Interviewer: What is the starting design, and how does it sit on its target?

The target, a DUF1488 domain-containing protein from Gammaproteobacteria: MDTIVHKQKKTGDGSISFPGGLHSWNPVTEVITIAAQVSGNRVSCKIGFADIESKFKEVSEDPLLTAKTYHKEIESAARKLIENKSYEKDGSIMISLKDLSN

The starting nanobody: QVQLVESGGGLVQPGGSLRLSCVASGFTESPGYMNWFRQAPGKEREFVAGVFPNNGPTYYADSVKGRFTVSRDDAKNTVYLQMNSLKPEDTGVYYCKRIDRETGPDLWGQGTQVTVSS

The two are predicted to dock like this:
């Protein structure tokens, strides 16, 4: 009997989820990164902070709070790009302003 | 119409202090995140410090932590860089930067020269 629970990667099931609370801010590139799980594999989803401010017409005082506030919109855009296989060369998802308008 | 103008650079001895200012003009709304970069001769621009409005978070390059303090006065649309314990390796042109949310390209000032020399 196995008493150790092993996390198994899901292969090919197409599941997309966003583990909560995993946001980072890069003060040099001005990019926010969130993590997605795609069939059990980790995918980085990136968005330029200026695009968030432009789309939602808000001057942010805290980049991580703002990303948390609009997480549904950001995650929706990321999901569509993942479903369309629109990965960057490094395997990440880059969300642009146009992607936020769906 | 929108511009950033740096000032406060100069020649200073090691261990000295300078205070840089960056005045943002032509904005119809408060600028958001603003930051400082510097460029030494023969090197690429490097991040120094950044600050969010309204007592928001500040960020620093490791090479300046504990010596430099970034701040802002949002009523004056001005960002400051207080530079203490200056070293020769701090020599360079200091630029302030802000993303222009209406046009997209980053907005840079013309720069102010800082020279730390014994």
């Amino acid at each position: 009997m196995d008493t150790i629970v092993h996390k198994q990667k899901k292969t090919g099931d197409g599941s997309i989820s966003f583990p909560g609370g995993l946001h980072s801010w890069n003060p040099v590139t001005e990019v926010i990164t969130i993590a997605a799980q795609v069939s059990g594999n980790r995918v980085s989803c990136k968005i330029g902070f200026a695009d968030i401010e432009s789309k939602f017409k808000e001057v942010s005082e805290d980049p991580l709070l703002t990303a948390k506030t609009y997480h549904k919109e950001i995650e929706s855009a990321a999901r569509k790009l993942i479903e369309n296989k629109s990965y960057e060369k490094d395997g990440s998802i880059m969300i642009s302003l146009k992607d936020l308008s769906n | 119409q929108v511009q950033l103008v740096e000032s406060g650079g100069g020649l200073v001895q090691p261990g000295g202090s300078l205070r840089l200012s960056c005045v943002a003009s032509g904005f119809t709304e408060s600028p958001g995140y603003m930051n400082w970069f510097r460029q030494a001769p023969g090197k690429e621009r490097e991040f120094v410090a950044g600050v969010f409005p309204n007592n928001g978070p500040t960020y620093y390059a490791d090479s300046v932590k504990g010596r430099f303090t970034v701040s802002r006065d949002d009523a004056k649309n001005t960002v400051y860089l207080q530079m203490n314990s200056l070293k020769p390796e701090d020599t360079g042109v200091y630029y302030c930067k802000r993303i222009d949310r209406e046009t997209g390209p980053d907005l840079w000032g013309q720069g102010t020269q800082v020279t730390v020399s014994s």

Designer: All structures and binding effects here are computed estimates, untested by experiment. Numbering is sequential along each chain.

The binder's Y33, F47, F52 and Y59 gather around the target's W25 and P27, while its F37 and F47 cover target V28. Binder N35, K97 and I99 meet target E30. Further along, the binder's CDR2 lies against target residues E61 to P63, and its CDR3 reaches target A50 and E53.

Interviewer: The first candidate combines N54G and G104L. What happens?

Designer: The pair is predicted to be strongly deleterious. In CDR2, N54 hydrogen-bonds to target E61, which a glycine has no side chain to do. G104, in CDR3, has no steady target contact. The candidate finds no reliable pose, and either mutation could be responsible.

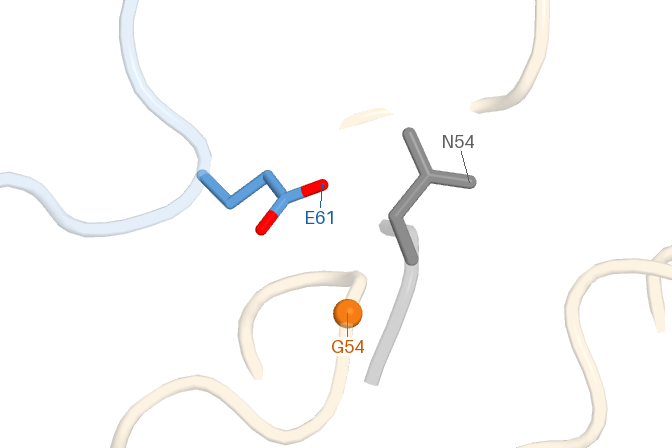
N54G beside target E61, with the old side chain gray, the new one orange and target residues blue. Dashes in these pictures mark polar contacts in a single prediction; some don't hold up in repeat predictions, and the text doesn't count them.

Interviewer: What about P57N with G104L?

Designer: That is much less likely to bind, by the model. The CDR2 proline rests against target D62, and asparagine might loosen the loop there. With the placement uncertain and G104L also present, that is only an inference.

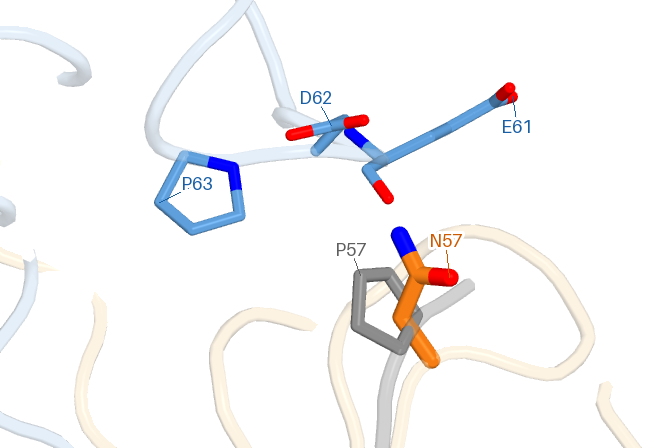
P57N laid onto the earlier pose, near target E61, D62 and P63.

Interviewer: And N54G together with P57N?

Designer: They are expected to hurt badly. Both side chains facing target E61 and D62 are replaced, and no dependable pose emerges. Added flexibility in CDR2 may contribute. The starting design remains the baseline.

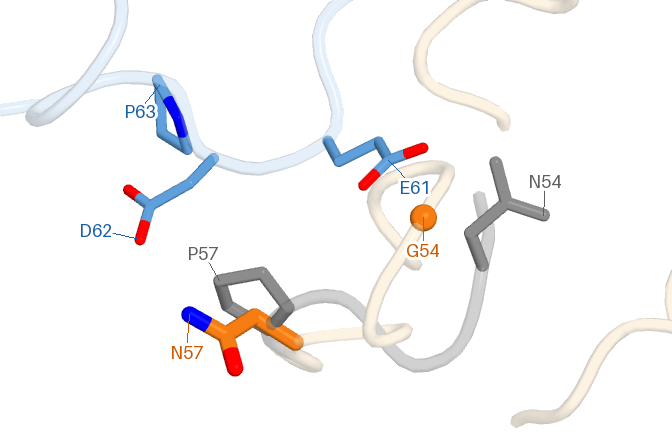
P57N and N54G laid onto the earlier pose, near target E61, D62 and P63.

Interviewer: How do F52L and Y59Q fare?

Designer: They are predicted to impair binding severely. In CDR2, F52 nestles among target W25, F49, E61 and P63, while Y59 covers target W25 and P27. Losing both rings plausibly strips too much surface from this largely nonpolar patch, and the complex becomes uncertain.

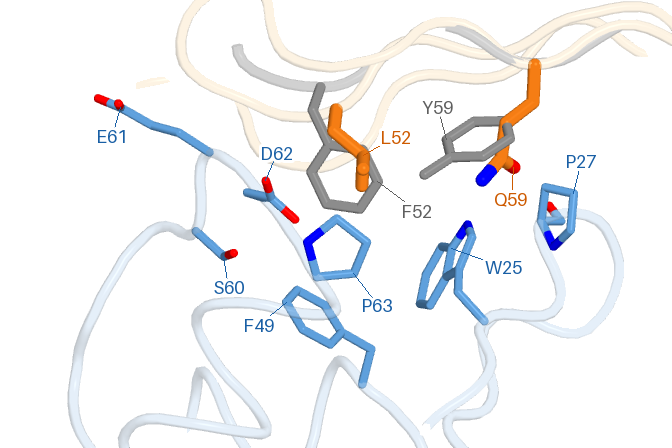
F52L and Y59Q laid onto the earlier pose, near target W25, P27, F49 and P63.

Interviewer: What does P105K do?

Designer: It is predicted to be strongly beneficial, and becomes the baseline. Neither proline nor lysine at this CDR3 position touches the target steadily, so contacts don't explain the gain. A freer loop, or added positive charge facing an acidic surface, might.

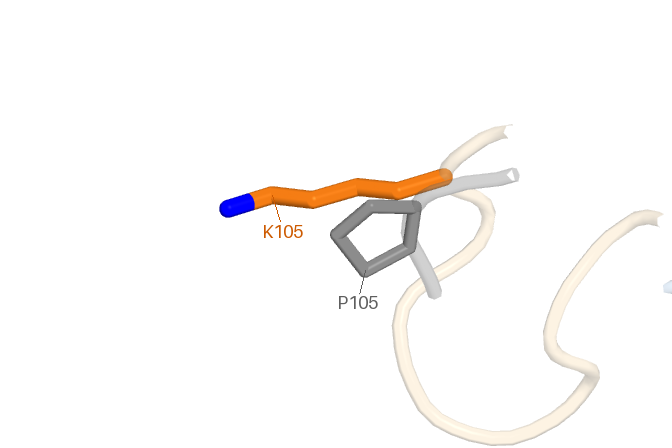
P105K, with no target residue close enough to draw.

Interviewer: On that baseline, what about N54G and I99K?

Designer: Together they are predicted to improve binding, and both carry forward. G54 gives up the hydrogen bond to target E61 and only grazes it, so that bond appears dispensable here. In CDR3, K99 lies against target E30 and A50, as isoleucine does. It forms no salt bridge, but its charge may suit E30, especially as binder D106 now sits near that glutamate. Neither mutation can take the credit alone.

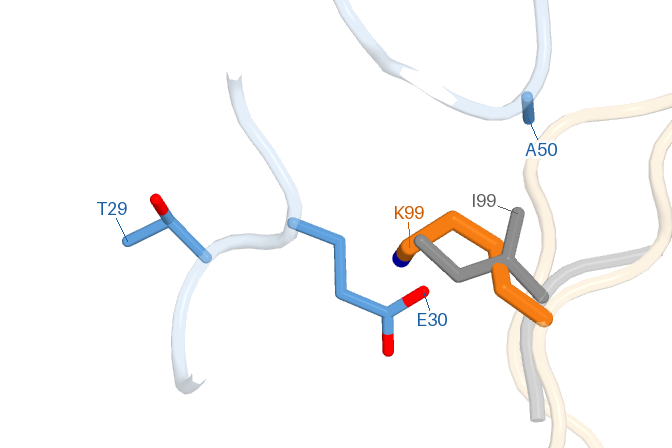
I99K beside target T29, E30 and A50.

Interviewer: Does another lysine, F52K, change things?

Designer: It is expected to hurt greatly. The model can no longer place the binder with confidence. Although target E61 is close, a flexible, charged chain is probably a poor substitute for a ring against target W25, F49 and P63.

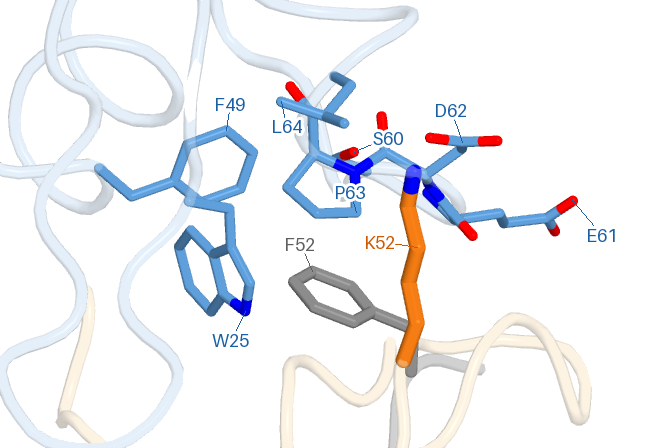
F52K laid onto the earlier pose, near target W25, F49, E61 and P63.

Interviewer: How about G56S with K99L?

Designer: Binding becomes far less likely, by the model. Serine at CDR2 position 56 only brushes target E61, like the glycine. L99 keeps target A50 but loses E30. Binder P53 and P57 also lose their contacts with target E61 and P63, respectively, and a new hydrogen bond from binder Y59 to target W25 doesn't compensate. The cost could come from either loop.

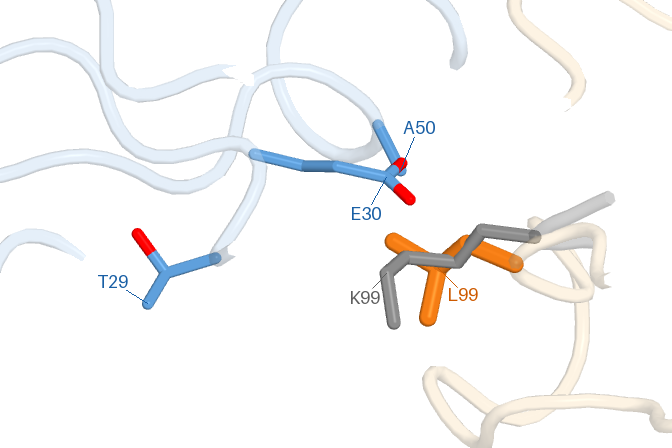
K99L beside target T29, E30 and A50.

Interviewer: What comes of F52L and P53I?

Designer: A large impairment of binding is predicted, with no convincing pose. The candidate removes both the ring beside target W25 and the proline against target E61. Packing and CDR2 shape could each suffer.

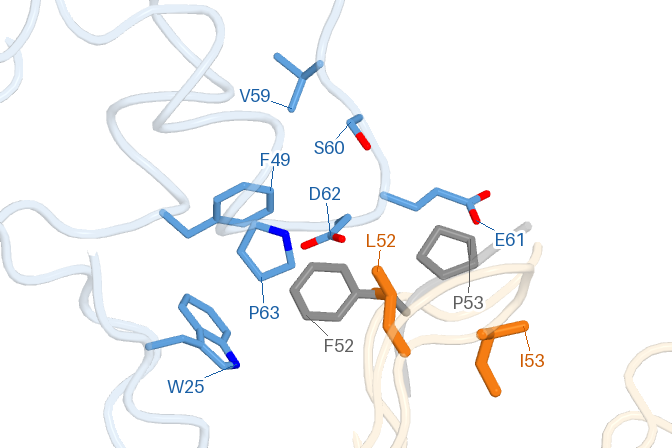
F52L and P53I near target W25, F49, E61 and P63.

Interviewer: And Y33L with K97E?

Designer: This pair is predicted to be highly deleterious. In CDR1, Y33 lies against target W25, P27 and E30, and hydrogen-bonds to the P27 backbone. K97, in CDR3, forms a salt bridge with target E30, which glutamate would presumably repel. The pose becomes unreliable, leaving their separate effects unknown.

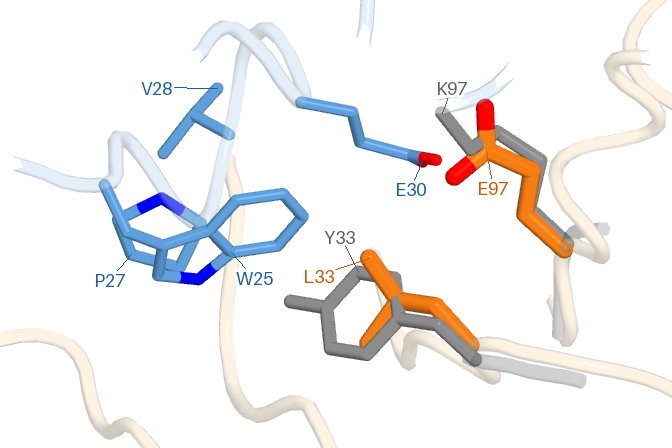
Y33L and K97E laid onto the earlier pose, near target W25, P27, V28 and E30.

Interviewer: What about Y33L alone?

Designer: It too is expected to hurt badly. Even with K97 intact, the binder has no clear placement. Leucine offers neither the flat ring nor the hydroxyl, and this candidate can't tell us which matters more.

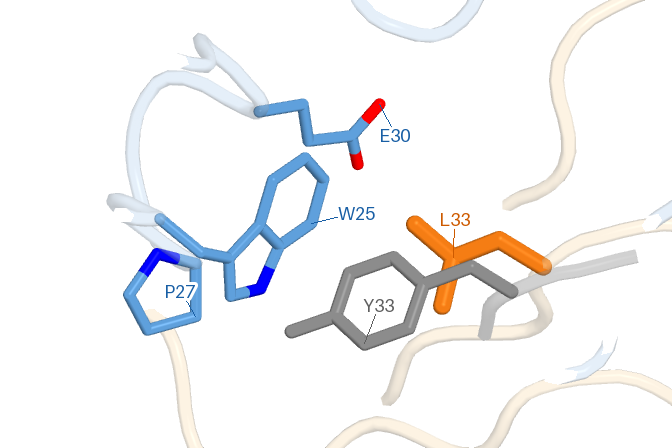
Y33L beside target W25, P27 and E30.

Interviewer: And if Y33L is paired with Y59I?

Designer: The model again makes binding much less likely. Both tyrosines over target W25 and P27 become aliphatic, and no trustworthy pose results. Since Y33L alone has that effect, this says little about position 59.

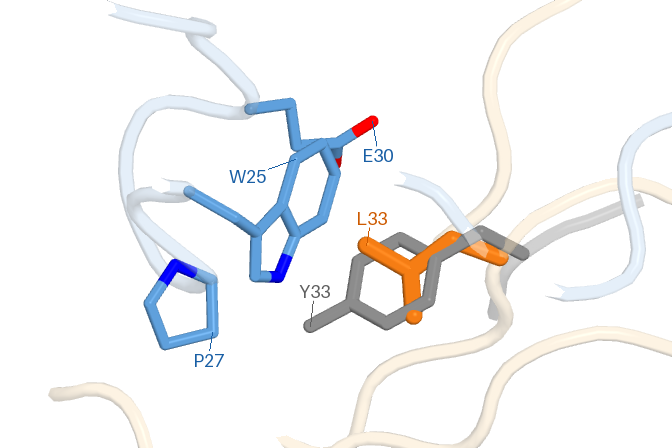
Y33L laid onto the earlier pose, near target W25, P27 and E30.

Interviewer: How does F52Y compare with the baseline?

Designer: It is predicted to impair binding sharply, leaving the pose in doubt. The ring survives, so aromatic character isn't enough. The space by target W25, F49 and P63 may have no room or partner for a hydroxyl.

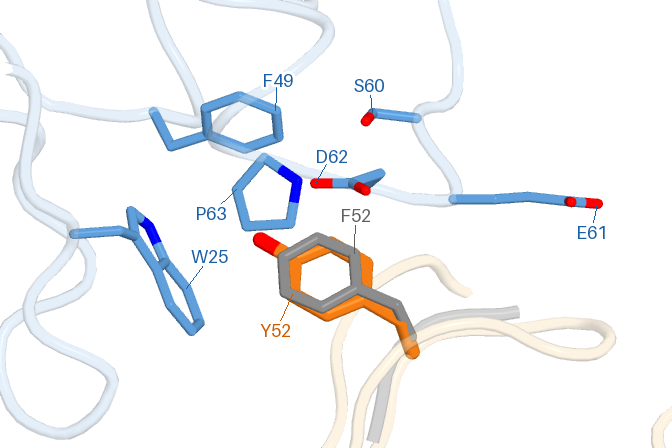
F52Y near target W25, F49, E61 and P63.

Interviewer: What happens with S30F and Y33V in CDR1?

Designer: Their predicted effect is strongly deleterious. Binder S30 only skims target V59, and without a reliable pose we can't say whether phenylalanine reaches it. Valine's short chain probably can't replace tyrosine against target W25 and P27, though S30F may add its own cost.

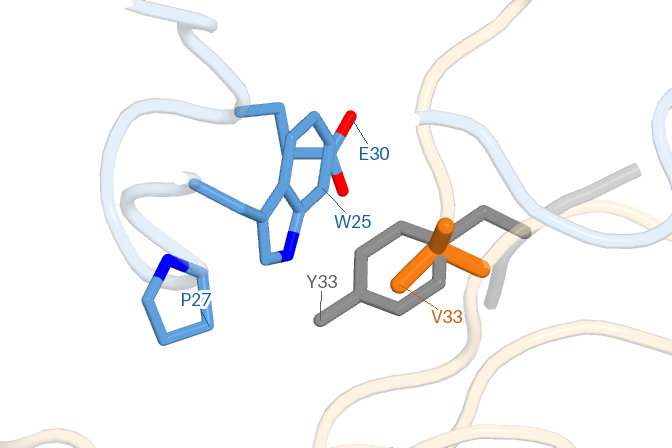
Y33V beside target W25, P27 and E30.

Interviewer: What does F52L do by itself?

Designer: It is expected to hurt considerably. L52 keeps target P63 but loses W25, F49 and E61. Binder F47 also slips off target P27, and binder P57 off target P63, despite a new backbone hydrogen bond between binder R101 and target S54. Phenylalanine's shape seems to seat the surrounding interface.

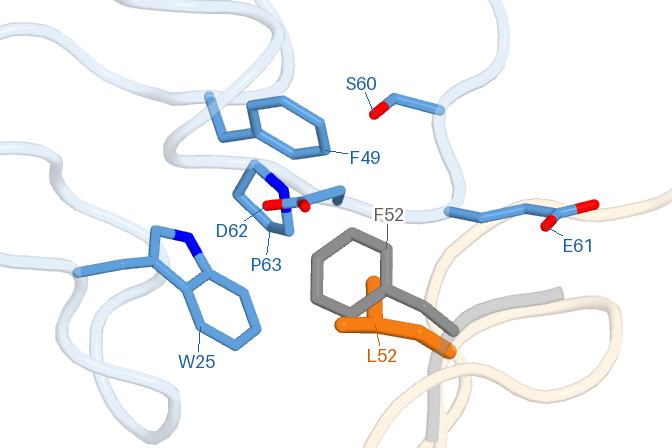
F52L near target W25, F49, E61 and P63.

Interviewer: In CDR3, what about R101Y?

Designer: That candidate is far less likely to bind, by the model. Arginine lies along target E53 and V59 and forms a salt bridge with E53. Tyrosine abandons these for target A50 and S54. Binder D106 is no longer close to target E30, but any relief from repulsion apparently can't offset the loss.

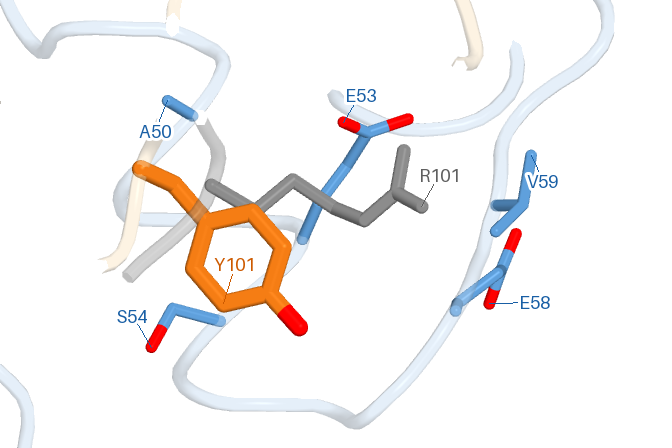
R101Y near target A50, E53, S54 and V59.

Interviewer: And Y33F?

Designer: It is predicted to be very deleterious. Phenylalanine preserves the packing against target W25, P27 and E30, but loses the hydrogen bond to the P27 backbone. That points to the hydroxyl as important, consistent with the leucine and valine candidates.

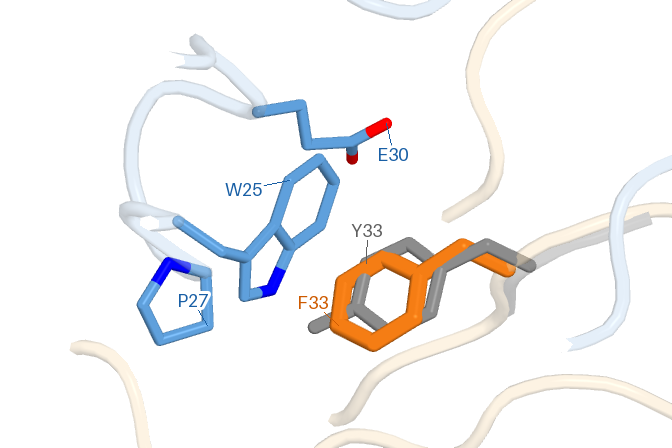
Y33F beside target W25, P27 and E30.

Interviewer: How does R101L fare?

Designer: It is expected to hurt, though less than tyrosine. Leucine loses the salt bridge and target V59, but still touches E53 and picks up A50. Both replacements suggest the positive charge matters, and staying against E53 may soften the loss here.

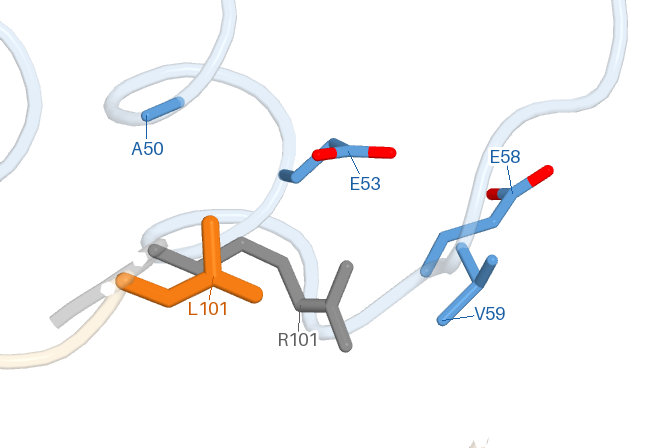
R101L near target A50, E53 and V59.

Interviewer: Which design comes out best overall?

Designer: The one carrying N54G, I99K and P105K. It is predicted to bind far better than the start, with a confidently modeled interface.

Its sequence: QVQLVESGGGLVQPGGSLRLSCVASGFTESPGYMNWFRQAPGKEREFVAGVFPGNGPTYYADSVKGRFTVSRDDAKNTVYLQMNSLKPEDTGVYYCKRKDRETGKDLWGQGTQVTVSS

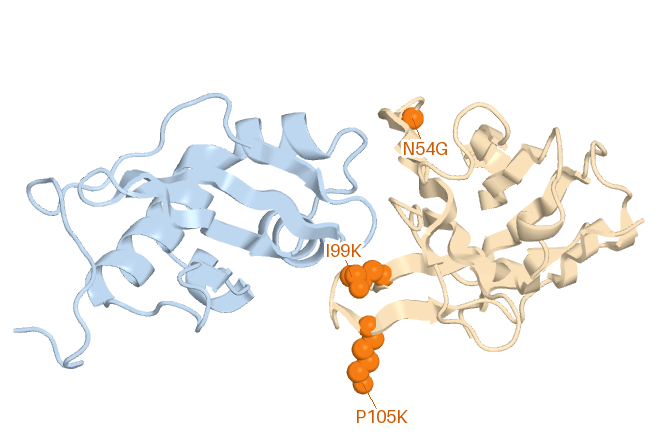
The whole final complex, with the target pale blue, the binder pale orange and side chains that differ from the start as orange spheres.

Interviewer: So what does this target want from a binder?

Designer: The predictions favor precisely fitting aromatics around target W25 and P27. Binder position 33 needs tyrosine, apparently for its hydrogen bond, and position 52 needs phenylalanine. Binder F37, F47 and Y59 complete the cover over target W25, P27 and V28, though none is varied alone.

They also favor positive side chains by the target's glutamates: binder R101 at E53, and K97 and K99, alongside N35, at E30. Evidence for those lysines comes from paired mutations. Lysine at binder position 105 is favored without steady contact.

By these predictions, avoid removing the hydroxyl at 33, putting leucine, lysine or tyrosine at 52, or losing the charge at 101. Treat an acid at 97 and changes to the CDR2 prolines with caution, since they appear only in combinations expected to hurt.